# Reading a helical binder against a sigma24-family protein

## The site and the starting design

The most distinctive residue of this site is a tryptophan: a broad, flat aromatic side chain on a helix, with hydrophobic neighbours and charged residues further out. It belongs to the target, a DNA-directed RNA polymerase specialized sigma24 family protein from Gammaproteobacteria. The binder is a 92-residue helical miniprotein.

Every structure here is modelled, and each call of better or worse reflects how a structure prediction model rates the variant's interface; nothing has been measured.

Target sequence: MLARLPGMDTSSAPNRAAACPASERVWQAFLAALHELPPDMRAVLLLHDVLGAGFEDIAPLLGLDLPAYRQRLARARAHLLARRDFQEPGTP

Starting binder sequence: MSIRDLLSPEILKKIRRIVRKNIRRFLRKVREFKSSGSPSNDELKRLAAEFLSDVIEEVERETDDEEKPEIIRILILLFQELLEALLELFRR

Computed backbone of the complex, before any changes:
Amino acid sequence: MLARLPGMDTSSAPNRAAACPASERVWQAFLAALHELPPDMRAVLLLHDVLGAGFEDIAPLLGLDLPAYRQRLARARAHLLARRDFQEPGTP
Amino acid sequence: MSIRDLLSPEILKKIRRIVRKNIRRFLRKVREFKSSGSPSNDELKRLAAEFLSDVIEEVERETDDEEKPEIIRILILLFQELLEALLELFRR
Repeated sequence: MLARLPGMDTSSAPNRAAACPASERVWQAFLAALHELPPDMRAVLLLHDVLGAGFEDIAPLLGLDLPAYRQRLARARAHLLARRDFQEPGTP
Repeated sequence: MSIRDLLSPEILKKIRRIVRKNIRRFLRKVREFKSSGSPSNDELKRLAAEFLSDVIEEVERETDDEEKPEIIRILILLFQELLEALLELFRR
């Protein structure tokens, strides 16, 4: 359903017709950086750090014990922090 | 400067509050599908659409009119990303 709309960028106005298009671009860049990770790390980071789900709900879904879960989360976080310059070079 | 400054802790807190109860139910349903065999793409998409619909109803109740478009756009991006990760995990 939405796969066609997100790729089309219906918001082509230069003055940001949406309330905060810069916020949306930052979230898109964040999610693009997540795509560089294996899907289990992407799911752990999204569910835990962004959506606020807990270990009790996430780990059984992925078949992880607590140490493996913590390792995935820590590695996913480290990857994103190393890529804080992923956006345009002028991002201070 | 960092993605975490740009992701705004304020928006993250609102997203987590809005999705909290619905995310646990969604993850339980996904886990039940996984236990009974690999879910089809259509079934996982239906579960995800149900989750998004419930979350949008919560946005309507919990969020000021000025913030709604931004929050909803971010939720759609997150939902699409999560769905992609889950589809990869269950089909590889």

The tryptophan is Trp27. In the starting model, the binder's Leu7, Ile15, Ile74 and Leu78 all lie against it. Elsewhere, the binder's Arg24 pairs with the target's Asp57, and its Glu88 with the target's Arg42. All mutations below are in the binder, and the starting design is the first lead.

## The Trp27 side of the site

The first mutant combines serine 2 to tyrosine with arginine 16 to asparagine. Ser2 has no steady contact. Arg16, on the first helix, hydrogen-bonds through its side chain to the target's Asp49 backbone and covers Leu51 and Gly52. If both mutations are made, binding is predicted to be poorer, so the lead stays. Tyr2 only grazes the target's Leu81, and Asn16 only grazes Val50. Asparagine is shorter than arginine, which may explain the lost hydrogen bond.

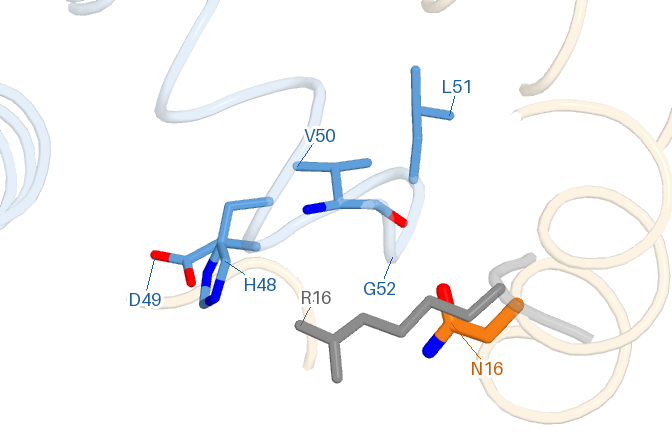
Arginine 16 to asparagine near the target's Asp49, Val50 and Leu51, with the old side chain in gray, the new one in orange and target residues in blue. These views use one predicted model apiece and draw its polar contacts as dashes; the description keeps to bonds found in a majority of the models.

The next mutant carries arginine 16 to tyrosine, valine 30 to phenylalanine, isoleucine 74 to glutamine and leucine 78 to phenylalanine. In the lead, Val30 touches the target's Leu61, Ile74 touches Trp27, and Leu78 spans Trp27, Leu31 and Val50. The predicted verdict on binding is worsened, and the lead stands. Phe78 gains the target's Phe30 and Leu46, but Tyr16 keeps only Gly52. The lost Arg16 hydrogen bond is a plausible cost, though four changes together can't be separated.

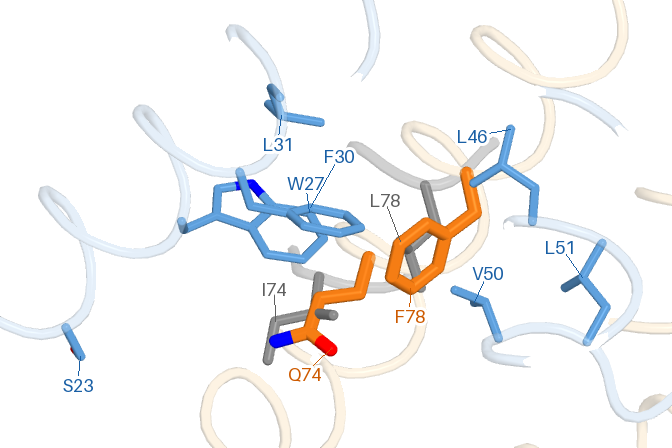
Leucine 78 to phenylalanine and isoleucine 74 to glutamine, beside the target's Trp27, Phe30 and Val50.

Now leucine 6 to serine joins isoleucine 74 to tryptophan. Leu6, in the N-terminal loop, sits on the target's Val26; Ile74 is on Trp27. Against the current lead, this pair likely loses on binding, and it is dropped. Ser6 now meets the target's Ser23, while Trp74 stays on Trp27. The small, polar serine probably gives up hydrophobic contact, but the whole pose also moves, so the blame can't be assigned.

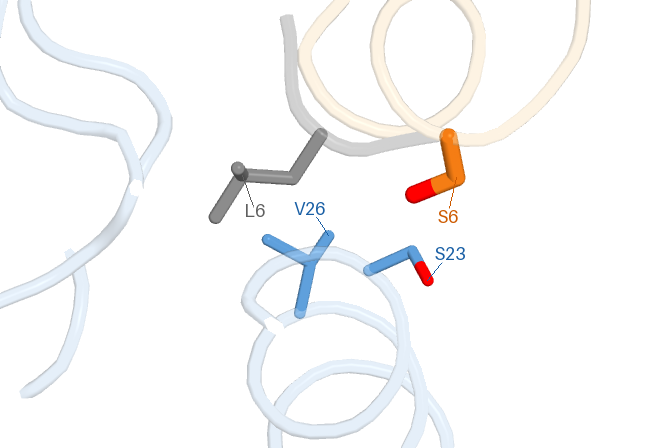
Leucine 6 to serine near the target's Ser23 and Val26, with the old binder laid onto the new pose.

On the fourth helix, glutamate 70 to isoleucine is paired with leucine 78 to isoleucine. Glu70 hydrogen-bonds to the target's Ser23; Leu78 touches Trp27, Leu31 and Val50. With both mutations present, predicted binding appears enhanced, and this mutant becomes the current lead. Ile70 rests on the target's Ala19 and Glu24, and Ile78 on Trp27, Val50 and Leu51. Added hydrophobic contact may outweigh the lost hydrogen bond, but the two mutations are not tested apart.

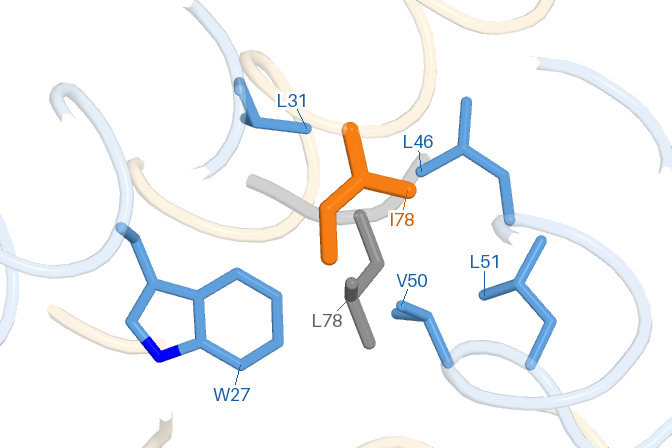
Leucine 78 to isoleucine, facing the target's Trp27, Val50 and Leu51.

Isoleucine 15 to tyrosine comes with phenylalanine 90 to valine. Ile15 lies on the target's Trp27, and Phe90, near the binder's C-terminus, on Leu61. It seems that this pair, placed in the current lead, is strongly unfavorable to predicted binding; the lead is kept. Neither new residue holds a steady contact, and the binder's Ile11 and Leu12 also come away from Trp27. Tyrosine's larger, partly polar side chain may fit poorly here, though Val90 could share the blame.

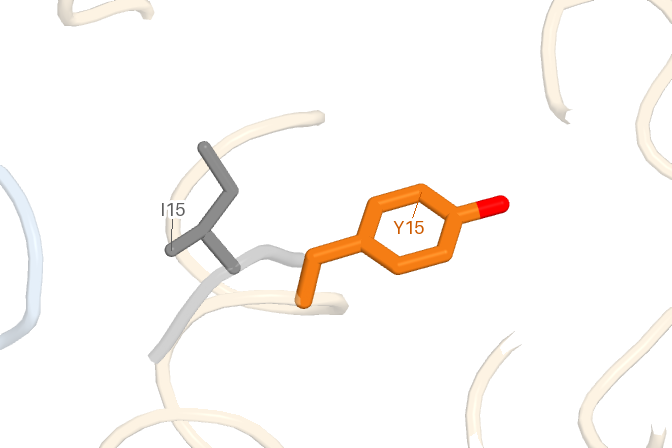
Isoleucine 15 to tyrosine, with the old binder laid onto the new pose.

## Along the fourth helix

This mutant holds methionine 1 to leucine, arginine 31 to threonine, isoleucine 78 to glutamate and alanine 85 to glutamate. Met1 touches the target's Leu81. Arg31 reaches Pro60 and Leu61, and both hydrogen-bonds and salt-bridges to Asp57. Ile78 is on Trp27, Val50 and Leu51; Ala85 is on Pro39 and Arg42. If all four are made, binding is predicted to be much poorer, and the lead stays. The model doesn't settle on a trustworthy placement, so new contacts can't be read. A charged glutamate 78 among hydrophobic residues is a reasonable suspect, no more.

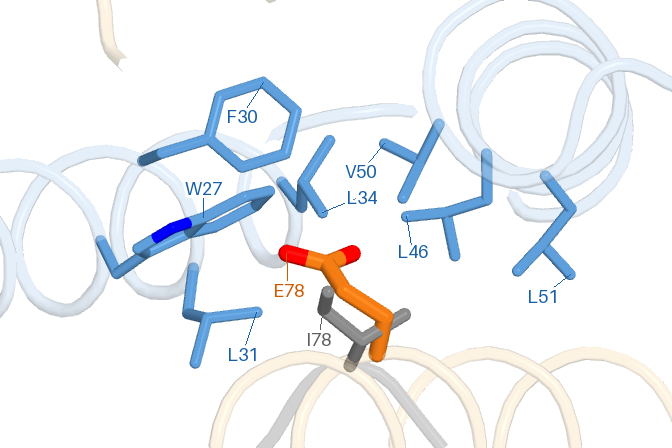
Isoleucine 78 to glutamate, among the target's Trp27, Leu31, Val50 and Leu51.

Next come arginine 16 to lysine, isoleucine 74 to phenylalanine, glutamate 88 to methionine and leucine 89 to arginine. Arg16 still bonds to the target's Asp49 backbone, and Ile74 touches Trp27. Glu88 touches Pro39 and salt-bridges to Arg42; Leu89 covers Pro39 and Asp40. The predicted binding verdict is worsened, and the lead is unchanged. Lys16 makes only weak contact with the target's Asp49 and Val50. Phe74 adds Val50, and Arg89 turns to Leu62. Met88 keeps Pro39 but, being uncharged, can't pair with Arg42, which may contribute.

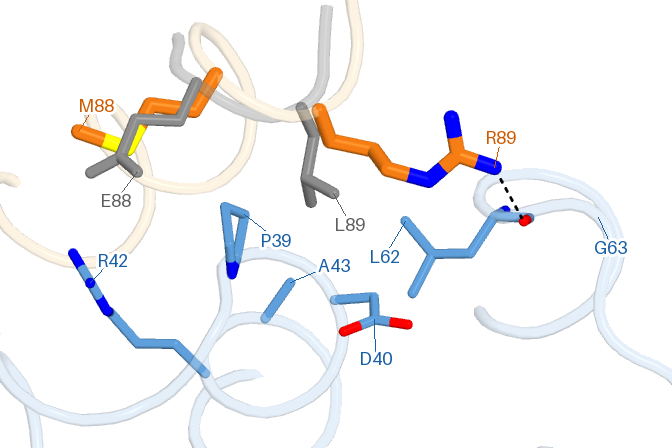
Leucine 89 to arginine and glutamate 88 to methionine, by the target's Pro39, Arg42 and Leu62.

Another mutant brings leucine 12 to tryptophan, isoleucine 74 to tyrosine, isoleucine 78 to valine and glutamate 88 to asparagine. Leu12 touches the target's Trp27 and Val50; the other three start with the contacts just described for the lead. Against the current lead, the set likely ties on binding, so it is not carried forward. Trp12 finds no steady contact and Asn88 loses the salt bridge, yet Tyr74 spreads over the target's Trp27, Phe30 and Val50. Val78 holds Phe30, Val50 and Leu51. Gains and losses may simply balance.

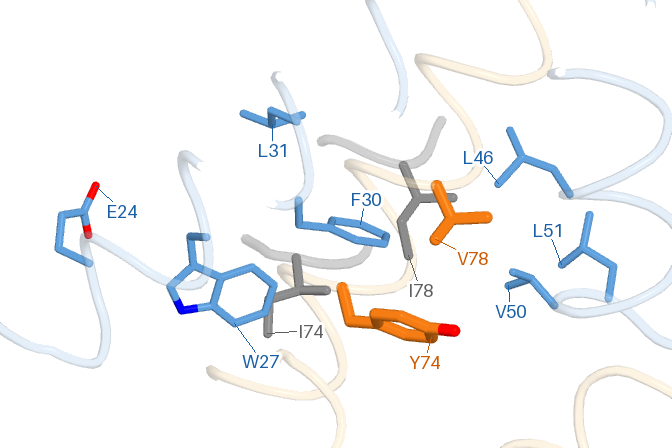
Isoleucine 78 to valine and isoleucine 74 to tyrosine, around the target's Trp27, Phe30 and Val50.

Here methionine 1 to isoleucine, leucine 7 to isoleucine, isoleucine 23 to leucine and glutamate 81 to glycine are combined. Met1 is on the target's Leu81, Leu7 on Trp27 and Phe30, and Ile23 lightly on Leu47, Leu51 and Ala53. Glu81 lies along Leu31, His35 and Leu46, hydrogen-bonds to His35 and salt-bridges to Arg42. With these mutations, predicted binding appears diminished, and the lead holds. Ile1 reaches the target's Ala29 and Phe30, Ile7 keeps Trp27, and Leu23 meets Leu51. Glycine 81 has no side chain to replace glutamate's contacts, a likely part of the loss.

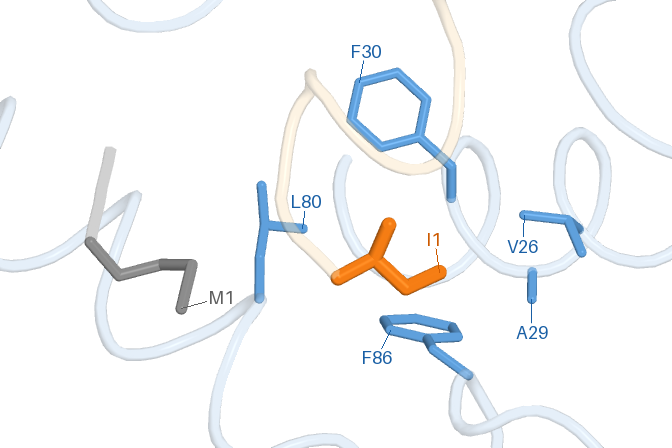
Methionine 1 to isoleucine near the target's Phe30 and Leu80, with the old binder laid onto the new pose.

## The loop before the first helix

Four mutations fall close together: methionine 1 to serine, isoleucine 3 to proline, arginine 4 to valine and leucine 12 to valine. Met1 touches the target's Leu81. Ile3 touches Phe30, Leu45, Asp49, Arg77 and Leu80. Arg4 has no steady contact, and Leu12 meets Trp27 and Val50. It seems that this set, placed in the current lead, is favorable to predicted binding, and it becomes the new lead. Pro3 sits on the target's Arg77, Leu80 and Leu81, Val4 on Asp49, and Val12 on Trp27. The unchanged Ser2 gains a hydrogen bond to Asp49, which may help; several other contacts shrink, so the contacts explain the gain only partly.

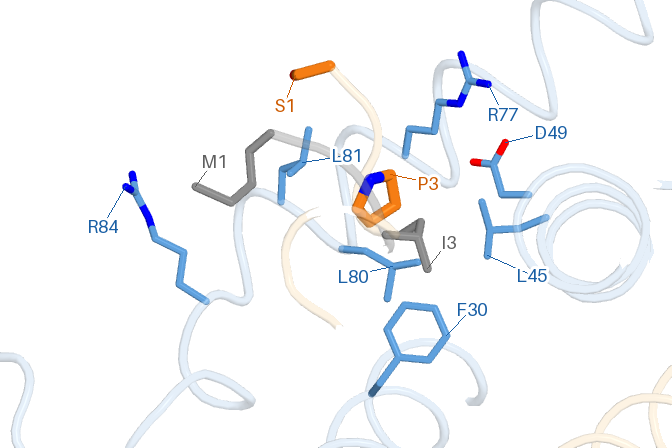
Isoleucine 3 to proline and methionine 1 to serine, near the target's Asp49, Arg77, Leu80 and Leu81.

Leucine 7 to proline is joined by glutamate 66 to asparagine. Leu7 lies on the target's Trp27 and Phe30; Glu66, in a distant loop, touches nothing steadily. If both are made, binding is predicted to be comparable, and the lead stays. Pro7 keeps both target residues and adds Val26, while Asn66 remains idle. Proline is still hydrophobic, which probably suits this spot.

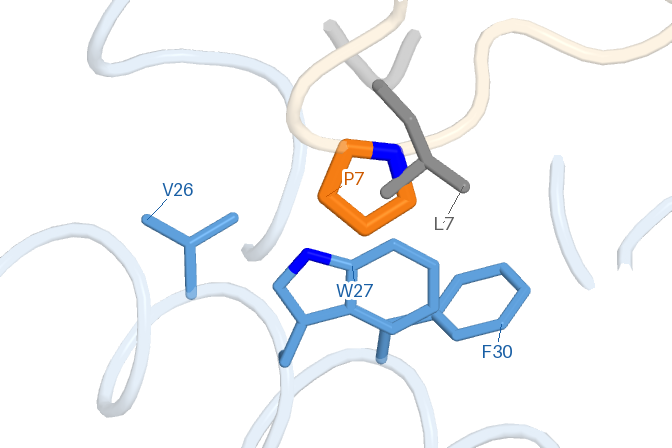
Leucine 7 to proline, against the target's Val26, Trp27 and Phe30.

## Arg31, Leu89 and their neighbours

Serine 2 to asparagine is made with arginine 31 to histidine. Ser2 hydrogen-bonds to the target's Asp49. Arg31, on the second helix, hydrogen-bonds to the Asp57 backbone and lies on Pro60 and Leu61. The predicted binding verdict is steady, and the lead is kept. Asn2 retains the bond to the target's Asp49. His31 loses the one to Asp57 but still covers Pro60 and Leu61, perhaps enough to hold this patch.

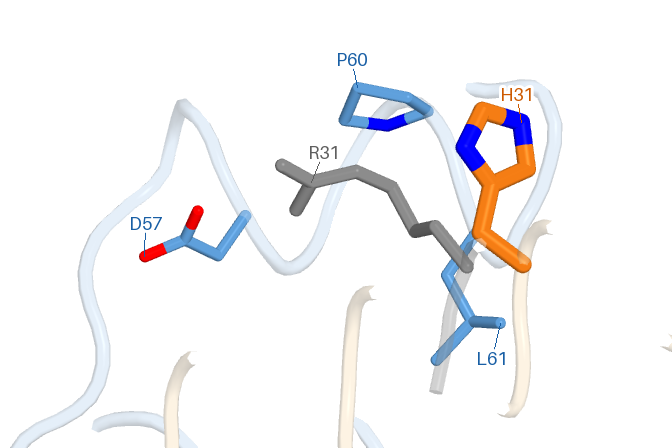
Arginine 31 to histidine, over the target's Asp57, Pro60 and Leu61.

Isoleucine 11 to phenylalanine accompanies leucine 89 to glutamate. Ile11 is on the target's Trp27, and Leu89 on Pro39 and Asp40. Against the current lead, the pair likely ties on binding and isn't adopted. Phe11 stays on Trp27. Glu89 keeps both of its target neighbours, although its negative charge sits near that of Asp40; any repulsion appears to be tolerated or offset.

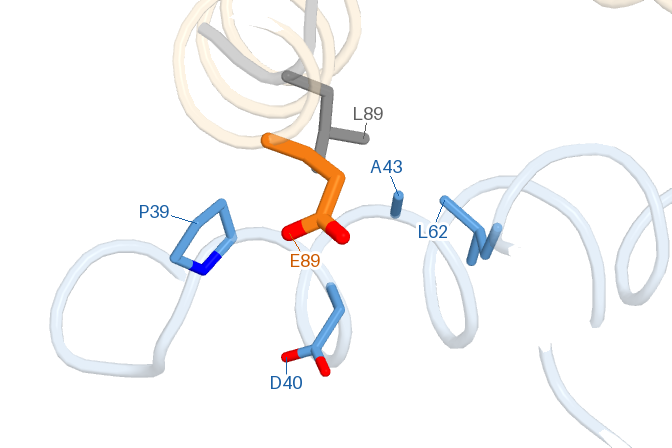
Leucine 89 to glutamate, near the target's Pro39 and Asp40.

Arginine 31 to histidine returns, now with proline 69 to alanine. Arg31 has the contacts given above, and Pro69 has none that are steady. With both mutations, predicted binding appears unaffected, and the lead remains. His31 keeps only the target's Pro60 this time, and Ala69 touches nothing. The result again suggests that arginine's hydrogen bond is not essential here.

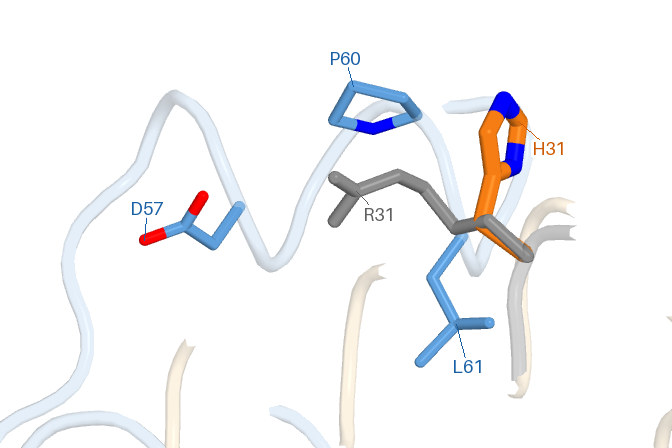
Arginine 31 to histidine beside the target's Asp57, Pro60 and Leu61, in the mutant that also changes proline 69.

Leucine 7 to proline also returns, with leucine 27 to valine. Leu7 covers the target's Trp27 and Phe30; Leu27, on the second helix, covers Leu47 and Asp57. It seems that this pair, placed in the current lead, is inconsequential for predicted binding, so nothing is carried over. Pro7 again touches the target's Val26, Trp27 and Phe30, and Val27 trades Leu47 for Leu61. Ser2 loses its bond to Asp49, but the binder's Ser8 gains one to Trp27, a possible compensation.

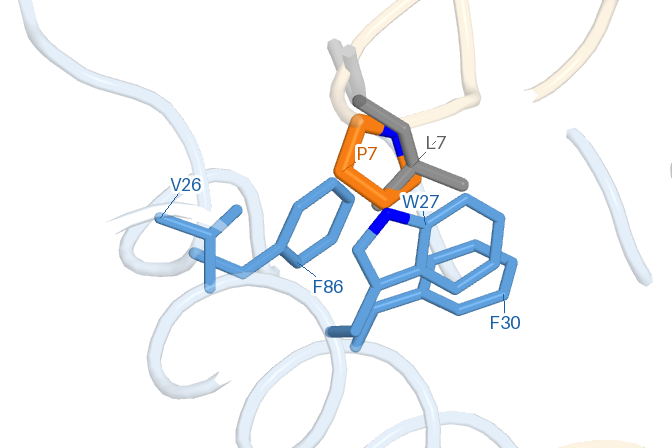
Leucine 7 to proline near the target's Trp27, Phe30 and Phe86, in the mutant that also changes leucine 27.

This mutant has serine 2 to asparagine, isoleucine 11 to leucine, proline 69 to serine and isoleucine 78 to asparagine. Ser2 bonds to the target's Asp49, Ile11 touches Trp27, Pro69 is idle, and Ile78 is on Trp27, Val50 and Leu51. If all four are made, binding is predicted to be comparable, and the lead stays. Asn2 keeps its bond, Leu11 touches Trp27 only lightly, and Ser69 is idle. Asn78 still reaches the target's Trp27, Leu31, Leu46 and Val50. Asparagine is polar but uncharged, which may be why it is tolerated.

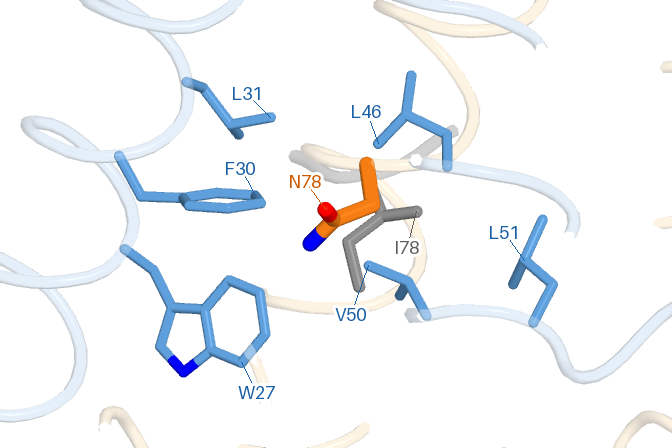
Isoleucine 78 to asparagine, among the target's Trp27, Leu31, Leu46 and Val50.

Isoleucine 11 to leucine is now paired with leucine 89 to asparagine; the old residues touch the target's Trp27, and Pro39 with Asp40, respectively. The predicted binding verdict is steady, and the lead is unchanged. Leu11 covers the target's Ala19 and Trp27. Asn89 keeps Pro39 and Asp40, adds Leu62, and hydrogen-bonds to the Pro39 backbone. That may offset the loss of a greasy side chain.

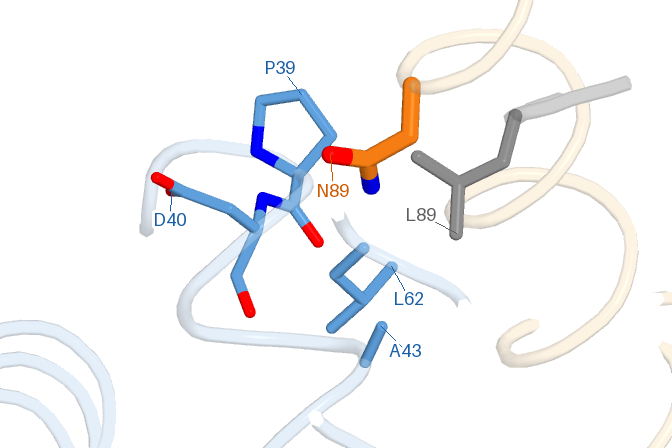
Leucine 89 to asparagine, by the target's Pro39, Asp40 and Leu62.

Arginine 31 to tyrosine comes with arginine 73 to threonine. Arg31 contacts the target's Asp57, Pro60 and Leu61 as before; Arg73 touches and salt-bridges to Glu24. Against the current lead, the pair likely ties on binding and is not taken up. Tyr31 still covers Pro60 and Leu61, and Thr73 still touches Glu24 without the salt bridge. Retained contact may matter more here than either lost polar interaction.

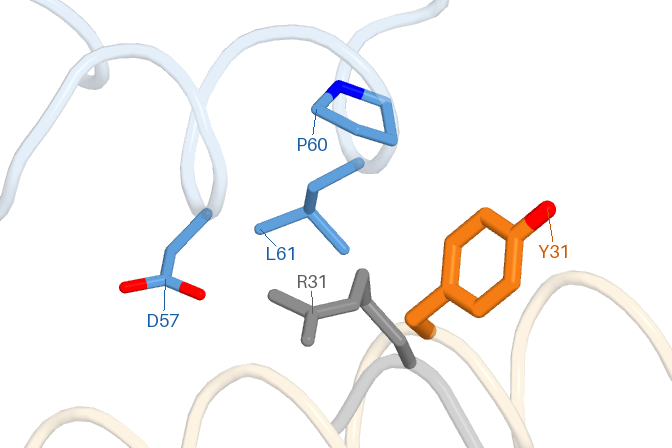
Arginine 31 to tyrosine, on the target's Asp57, Pro60 and Leu61.

## The final complex and what this target wants

The best design overall is the mutant that changed positions 1, 3, 4 and 12, built on the earlier isoleucines at 70 and 78. It is predicted to bind better than the starting design.

Final binder sequence: SSPVDLLSPEIVKKIRRIVRKNIRRFLRKVREFKSSGSPSNDELKRLAAEFLSDVIEEVERETDDEEKPIIIRILILIFQELLEALLELFRR

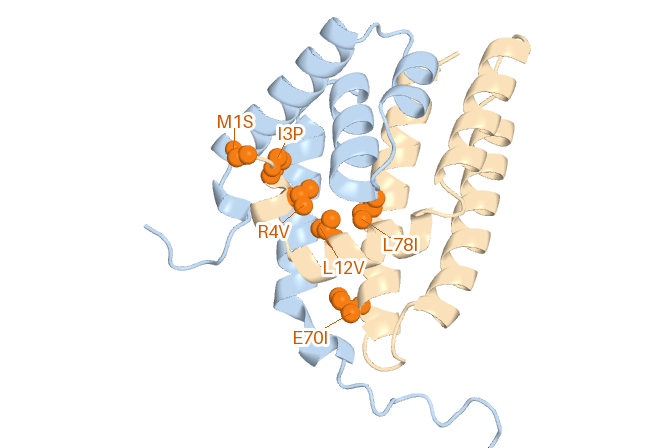
The whole final complex, target in pale blue and binder in pale orange, with side chains that differ from the start shown as orange spheres.

The predictions favor a hydrophobic face around the target's Trp27, supplied by binder positions 7, 11, 12, 15, 74 and 78. Leucine or proline serves at 7, and isoleucine, leucine or phenylalanine at 11. Isoleucine is the safest choice at 15 and 74. Position 78 accepts isoleucine, valine or even asparagine, while the glutamate mutant fares far worse, in company with other changes.

Arginine at 16 looks worth keeping: asparagine, tyrosine and lysine all lose its hydrogen bond to the target's Asp49 backbone, and all three mutants are predicted to be worse, though never with that mutation alone. Glutamate at 81 suits the target's His35 and Arg42, and glycine there is best avoided, with the same caveat. At position 2, serine or asparagine can bond to Asp49.

Other places are forgiving. Position 31 takes arginine, histidine or tyrosine over the target's Pro60 and Leu61, and position 89 takes leucine, glutamate or asparagine. The salt bridge from Glu88 to Arg42 is sensible chemistry, but losing it gives one worse mutant and one tie, so its value remains open.